Improving a small helical binder for a DUF2267 domain

An arginine stands out on this target. It closes a short loop of leucine, valine, proline and glycine, and its long, positively charged side chain offers a binder something to pair with beside a mostly greasy patch. The target is a DUF2267 domain-containing protein from Saccharothrix, and the binder is a helical miniprotein of 72 residues. Every structure and every outcome described here is computed; none has been measured.

Target sequence: MAEHRELVEAIGRRGDLDTDTATAALTAVIATLAHGLPVPSRDRLAAALPASLEEAALVPGRPEHRPPDAVMIELAQRLDTGTERARHLVDAVLAGLDDTAPGIAELLRAALSDVPTHLG
Starting binder sequence: MSELERAFEALYRILWRREGPSPVVERLRRAFYADPELSEDYFRSLAGYAARRFGEEEAREYLRRALEEARA

In silico complex, binder last:
């Protein structure tokens, strides 16, 4: 409620977004990125989020490791926009979370990273 | 019905009696049955939800009761 509102306001400031857009972006980014995480990591994400966003973090399904471009396409589809705007929205969400909940931003950035350890 | 499924359902009933319907709990229940190979993970997620919602002591008691019912 108030905590959720604070996250949305920070995101709106960082991305120059109205409240409705920031709200939709926050929810979509959490749900999309959590799907790429192992279930225990989704639990960690849920534990760090306001109760109103816990459901978005606890998406069902097998962890699906996807390249960042594929994640951006999915986000663009969820938000009914282009991939360049989807990237702007992700950047705004992460920047706003850095201001208000940096542990959450770190977890979400880990889900965006697609750097295989054995490729160096 | 497997022991893990009995434990999940017992914990589900305890939480339902405690707080009534919960969108998080219902989502985890659907996931538990949809992805059997992840069912142990989803049971742990349900226990984690209880701990976040009601505190670790209360949640541990609920988990203990659920596991006891599952073994009976």
């Amino acid at each position: 409620m108030a905590e959720h509102r604070e996250l949305v306001e920070a995101i709106g400031r960082r991305g120059d977004l109205d409240t409705d857009t920031a709200t939709a972006a926050l929810t979509a980014v959490i749900a999309t990125l959590a799907h790429g995480l192992p279930v225990p990591s989704r639990d960690r994400l849920a534990a760090a989020l306001p109760a109103s966003l816990e459901e978005a973090a606890l998406v069902p399904g097998r962890p699906e490791h996807r390249p960042p471009d594929a994640v951006m396409i999915e986000l663009a589809q969820r938000l009914d926009t282009g991939t360049e705007r989807a990237r702007h929205l992700v950047d705004a969400v992460l920047a706003g979370l850095d201001d208000t909940a940096p542990g959450i931003a770190e977890l979400l950035r880990a889900a965006l990273s697609d750097v295989p350890t054995h490729l160096g | 019905m497997s022991e893990l499924e009995r434990a999940f359902e017992a914990l589900y009933r305890i939480l339902w009696r405690r707080e009534g319907p919960s969108p998080v709990v219902e989502r985890l229940r659907r996931a538990f049955y949809a992805d059997p190979e992840l069912s142990e993970d989803y049971f742990r997620s349900l226990a984690g939800y209880a701990a976040r919602r009601f505190g670790e002591e209360e949640a541990r008691e609920y988990l203990r009761r659920a596991l006891e019912e599952a073994r009976a």

The arginine is R62 of the target, and the loop before it is L58, V59, P60 and G61. Around the loop lie helical target residues: V39, P40, A46 and A47 offer small or greasy surface, R42 adds positive charge, and D43, E54 and E55 add negative charge. The starting binder meets this site with helices 2 and 3. On helix 2, V24 and R27 lie against E55, with R27 also forming a salt bridge to it, while A31 touches P60. On helix 3, E37 pairs with R62, Y42 covers V39 and hydrogen-bonds to the backbone of G61, and R52 forms a salt bridge with E54. Each design below changes one or two binder residues in the working design, meaning the best one so far.

The first design makes two replacements on helix 3, Y49R and R52Q. It is far inferior to the starting binder by the score, so the working design is unchanged. Before the change, Y49 makes only slight contact with E54, while R52 pairs with E54 and rests on A46 and A47. Afterwards the model cannot place the binder reliably, so the new contacts cannot be read. Glutamine is neutral and cannot replace the arginine's salt bridge, which may contribute, but the two replacements are not separated here.

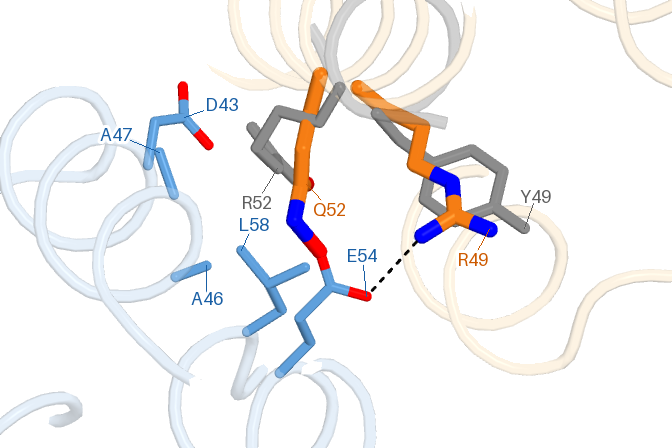
Close-up of Y49R and R52Q near target residues D43, A46, A47, E54 and L58, with the old side chains gray, the new ones orange and the target's residues blue. Here and below, any dashes link polar atoms that lie close in one sampled model; the text goes by what most predictions agree on, which may be fewer bonds.

The next design turns to helix 2 with V24I and R27Y. Predicted affinity decreases greatly, and neither replacement is kept. V24 lies against E55 in the working design, and R27 both pairs with E55 and hydrogen-bonds to its backbone, while also touching P60. The variant's placement is too uncertain to show what replaces these contacts. Tyrosine lacks arginine's positive charge, a plausible loss next to an acid, though V24I could share the blame.

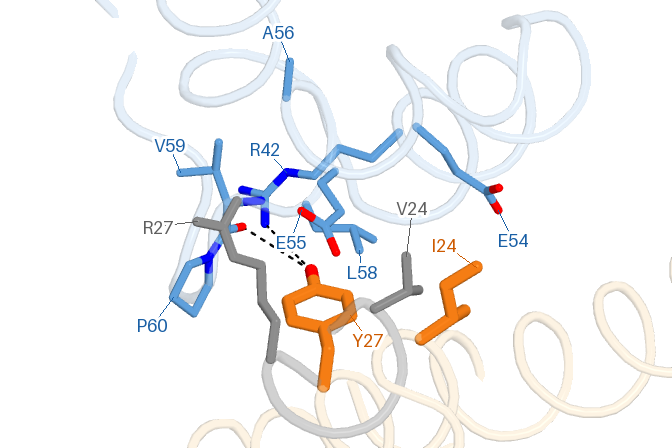
Close-up of V24I and R27Y beside target residues E54, E55, L58 and P60.

A31G, also on helix 2, removes a small side chain that rests on P60. This design is superior by the score, and A31G joins the working design. G31 keeps only a slight touch on P60 and G61, but contacts appear around it: L28 reaches L58, D35 forms a salt bridge with R62, and Y42 hydrogen-bonds to R42. Glycine has no side chain, so it may leave room for the neighbors to settle closer, an inference that fits the new contacts.

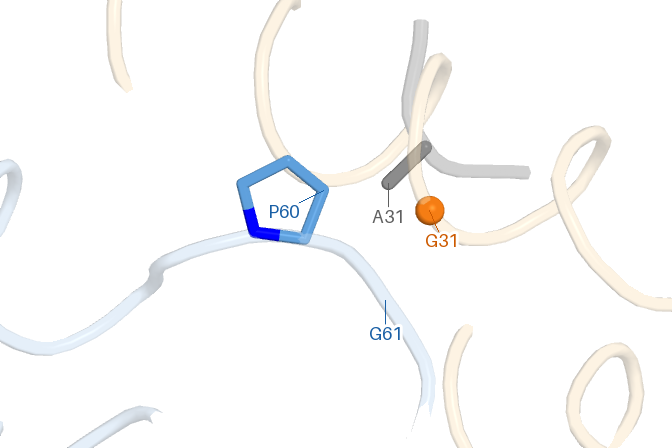
Close-up of A31G at target residues P60 and G61.

With R52H, the arginine on helix 3 becomes histidine. The replacement is predicted to weaken binding severely, and R52 stays. In the working design R52 pairs with E54 and rests on A47; with H52 the pose is no longer dependable. Histidine is shorter and mostly uncharged at neutral pH, so it is probably a poor partner for the acid.

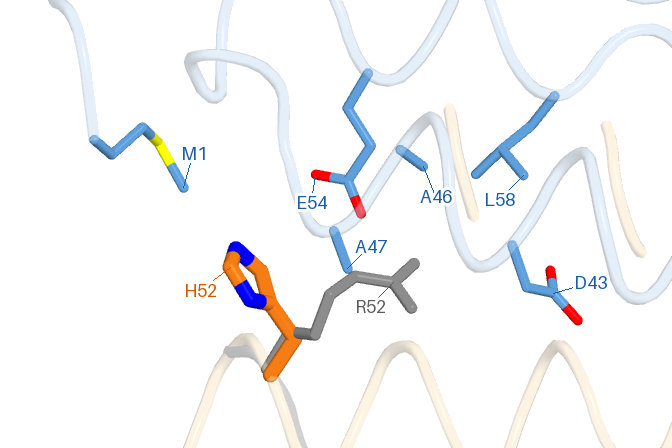
R52H laid onto the earlier design's pose, with target residues D43, A46, A47 and E54.

Two replacements come together in the following design: G48N on helix 3 and A70G on helix 4. The pair is superior by the score, and both are carried forward. G48 has no steady contact with the target, whereas N48 hydrogen-bonds to D43. Position 70 has no steady target contact before or after. Elsewhere, R27 gives up its salt bridge with E55 and lies against L58 and P60 instead. Asparagine's polar side chain suits an acid such as D43, which may help, but no variant here tests G48N without A70G.

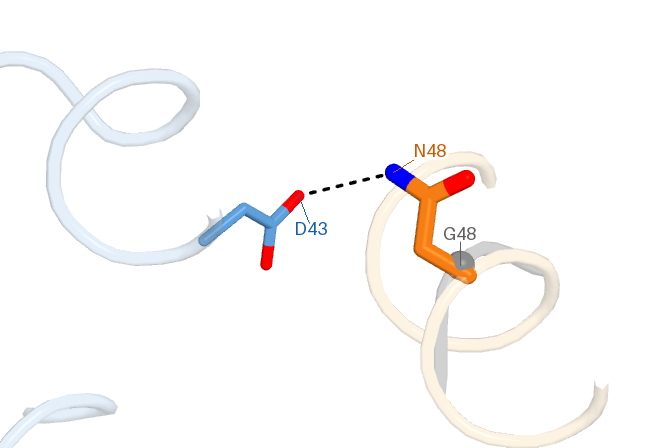
Close-up of G48N at target residue D43.

D35A changes the loop between helices 2 and 3, replacing an acid that forms a salt bridge with R62. Predicted affinity increases greatly, and A35 enters the working design. A35 now rests against R62, while R27 gains a hydrogen bond to the backbone of L58 in place of its packing there. Since E37 still pairs with R62, the arginine keeps a charged partner, which may make the loss of D35 tolerable. The contacts do not explain why the gain is so large.

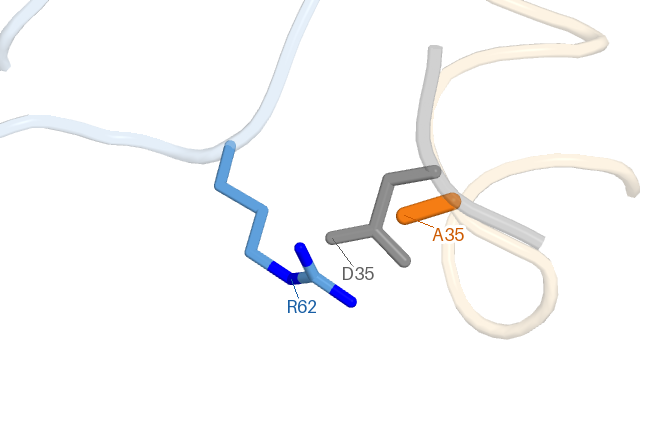
Close-up of D35A at target residue R62.

On helix 3, Y42L swaps an aromatic side chain with a polar hydroxyl for a purely greasy one. The design is far inferior by the score, and Y42 remains. Y42 covers V39, hydrogen-bonds to R42, and also hydrogen-bonds to the backbone of V59 and G61. L42 keeps only the contact with V39. R27 loses its hydrogen bond to L58, and L28 and R30 lose their packing on L58 and P60, although R27 now touches V59 and S45 hydrogen-bonds to D43. Leucine cannot form the side-chain hydrogen bonds that tyrosine does, a likely part of the loss.

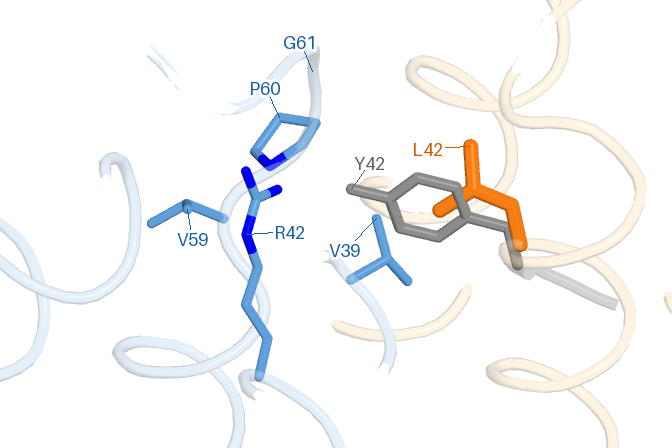
Close-up of Y42L among target residues V39, R42, V59, P60 and G61.

E37D keeps the negative charge at the start of helix 3 but shortens the side chain. It is predicted to weaken binding greatly, so E37 is retained. Both the old and the new residue form a salt bridge with R62. S45 gains a hydrogen bond to D43, while L38 loses its packing on G61. The shorter acid may fit less well here, but these modest changes do not account for so large a drop.

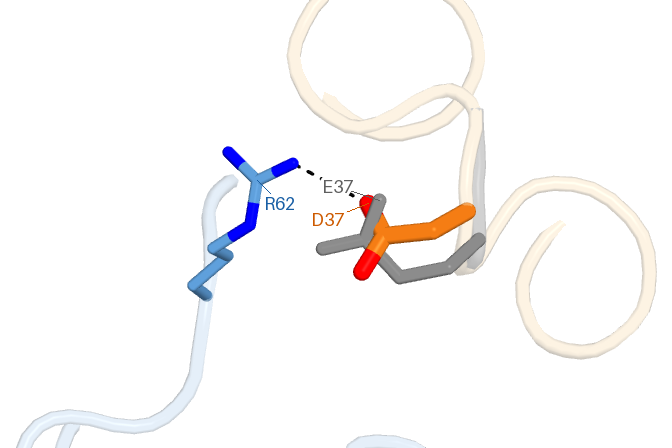
Close-up of E37D at target residue R62.

A34V and E37N are tried together, one on helix 2 and the other on helix 3. Predicted affinity falls far below that of the working design, which stands. A34 only grazes G61, while E37 holds its salt bridge with R62. The variant has no trustworthy pose to compare. Asparagine carries no charge to pair with R62, a probable handicap, but the bulkier valine may also matter.

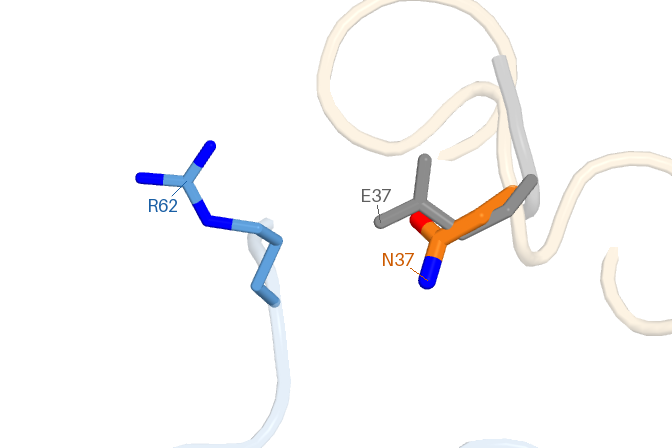
Close-up of E37N at target residue R62.

Another pair combines R30P on helix 2 with E37Q on helix 3. By the score this design is much inferior, and neither replacement is adopted. R30 lies against P60 and E37 pairs with R62; the model gives no reliable arrangement for their substitutes. Glutamine is neutral, and proline tends to disrupt a helix, so either could be responsible.

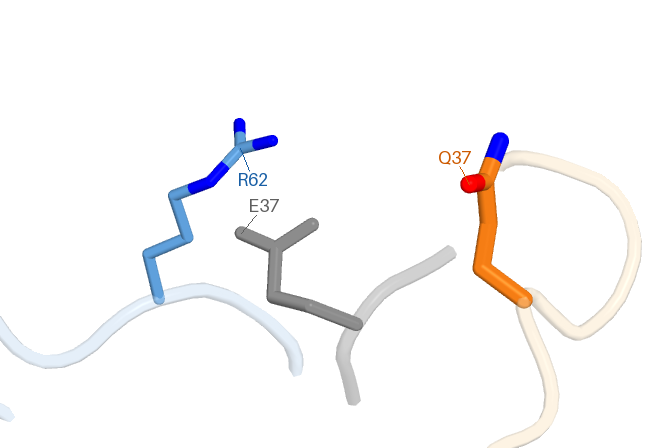
E37Q laid onto the earlier design's pose, with target residue R62.

D41V puts a greasy, branched side chain in place of an acid on helix 3. Binding is predicted to weaken greatly, and D41 stays. D41 rests on V39 and P40, and V41 leaves the pose unresolved. Greasy valine might seem suited to those neighbors, yet the prediction disagrees. Loss of the acid's charge may matter, although the listed contacts show no charged partner for it on the target.

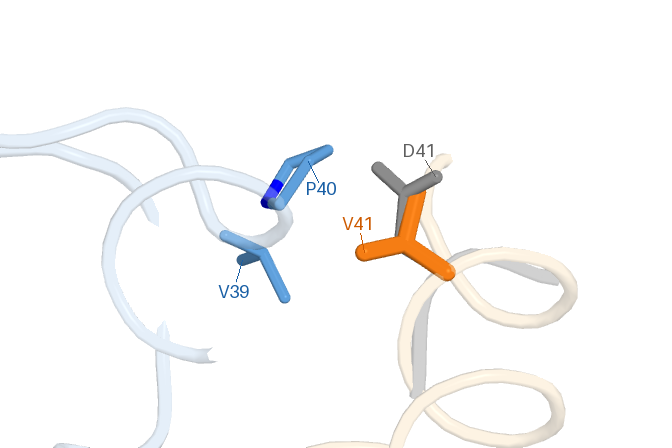
D41V laid onto the earlier design's pose, with target residues V39 and P40.

P23Y and L38M alter helices 2 and 3 at once. The result is far inferior by the score, leaving the working design as it was. P23 makes slight contact with E55, while L38 covers G61 and R62. No dependable contacts can be read for Y23 or M38. Tyrosine is much larger than proline and may crowd its surroundings, but the pairing hides which replacement does the harm.

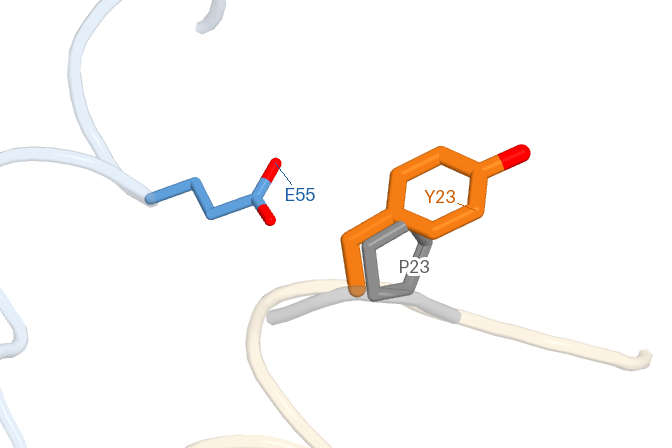
P23Y laid onto the earlier design's pose, with target residue E55.

D41A returns to the acid on helix 3, this time with a small replacement. Predicted affinity again decreases greatly, and D41 is kept. Its contacts with V39 and P40 have no reliable counterpart in the variant. Alanine, like valine, is uncharged, so both results fit a need for the acid, though the contacts still do not reveal its role.

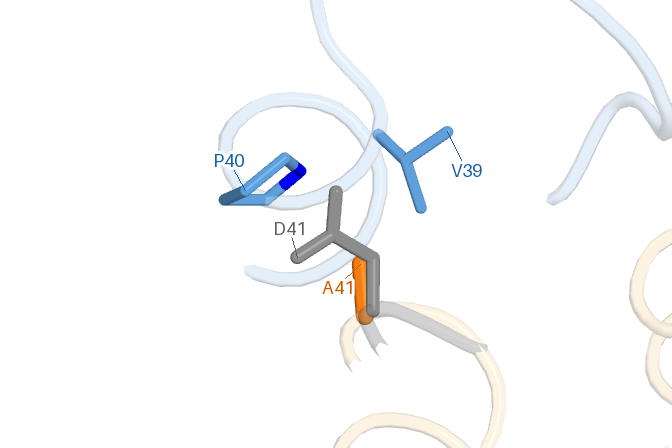
D41A laid onto the earlier design's pose, with target residues V39 and P40.

Y49L replaces an aromatic residue that lies against E54 from helix 3. The score is essentially unchanged, and the working design keeps Y49. L49 makes only marginal contact with E54, and V24 and R30 lose packing on E54 and P60. In exchange, R53 forms a salt bridge with E54. That new charge pair may offset the lost packing.

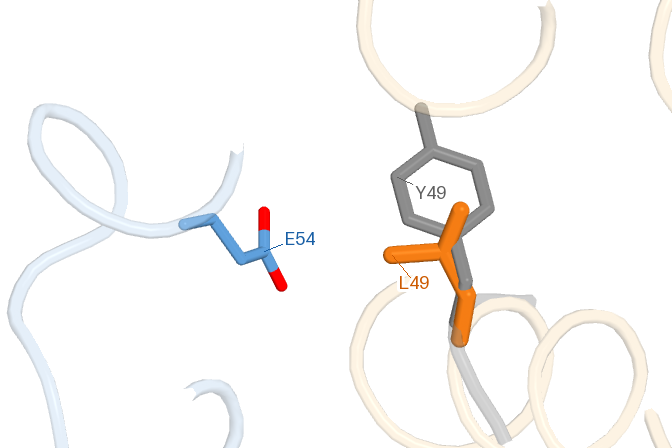
Close-up of Y49L at target residue E54.

R52N places a short, neutral side chain where helix 3 carries arginine. This design is far inferior by the score, and R52 is retained. R52 now forms salt bridges with both D43 and E54 and rests on A47; the pose with N52 is too uncertain to read. Asparagine cannot make those charge pairs, which probably hurts.

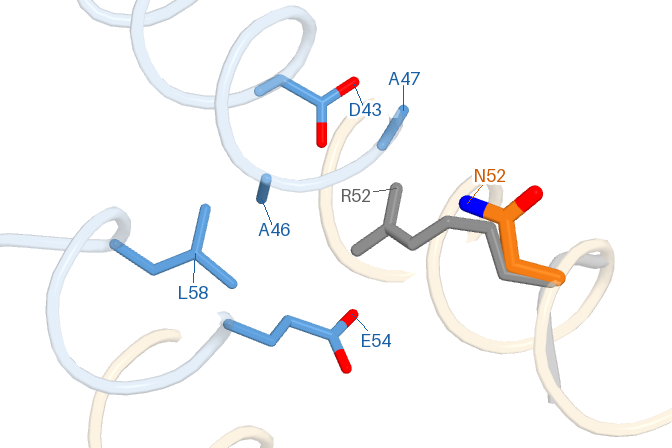
R52N laid onto the earlier design's pose, with target residues D43, A47 and E54.

V24F on helix 2 is combined with Y42L on helix 3. Predicted binding weakens greatly, and both original residues stay. V24 lies against E54 and E55, and Y42 has its contacts with V39, R42, V59 and G61; the variant yields no clear replacement for either set. Y42L alone is already strongly unfavorable, so this result says little about V24F.

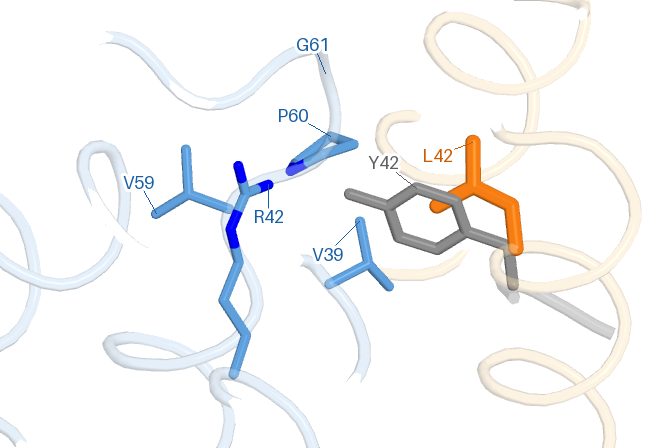
Close-up of Y42L with target residues V39, R42, V59, P60 and G61.

E37K reverses the charge of the residue that pairs with R62. It is far inferior by the score, and E37 remains. The salt bridge has no dependable successor in the model. Lysine and arginine are both positive, so repulsion is a likely contributor.

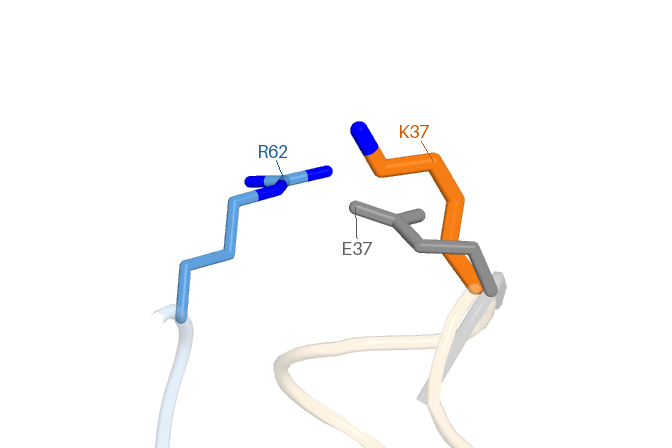
E37K laid onto the earlier design's pose, with target residue R62.

The overall best design is therefore the working design carrying A31G, D35A, G48N and A70G. It is far superior to the starting binder by the score, and its predicted interface is confident.

Final binder sequence: MSELERAFEALYRILWRREGPSPVVERLRRGFYAAPELSEDYFRSLANYAARRFGEEEAREYLRRALEEGRA

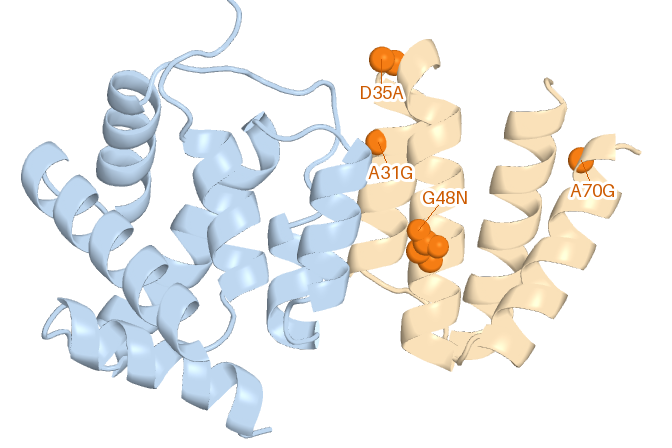
The whole final complex, with the target pale blue, the binder pale orange and the side chains that differ from the start shown as orange spheres.

What this target wants from a binder, as far as the predictions favor anything, is a set of well-placed charges around a greasy center. Opposite R62, they favor glutamate at position 37: aspartate keeps the charge yet fares far worse, and lysine reverses it. Near D43 and E54, they favor arginine at 52, since histidine and asparagine both fail alone. Tyrosine at 42 suits V39, R42 and the loop backbone better than leucine does. An acid at 41 is favored over valine or alanine, for reasons the contacts leave open.

Small residues are favored at 31 and 35, near P60 and R62, so a second acid facing R62 is not needed. Asparagine at 48 offers D43 a polar partner, though its benefit is not separated from A70G. Position 49 appears tolerant of leucine. At V24, R27, R30 and L38, the safest course is to keep the original residues, because their replacements were tested only in pairs. The main things to avoid are losing the charges at 37, 41 and 52, and trading away the tyrosine at 42 for a purely greasy side chain.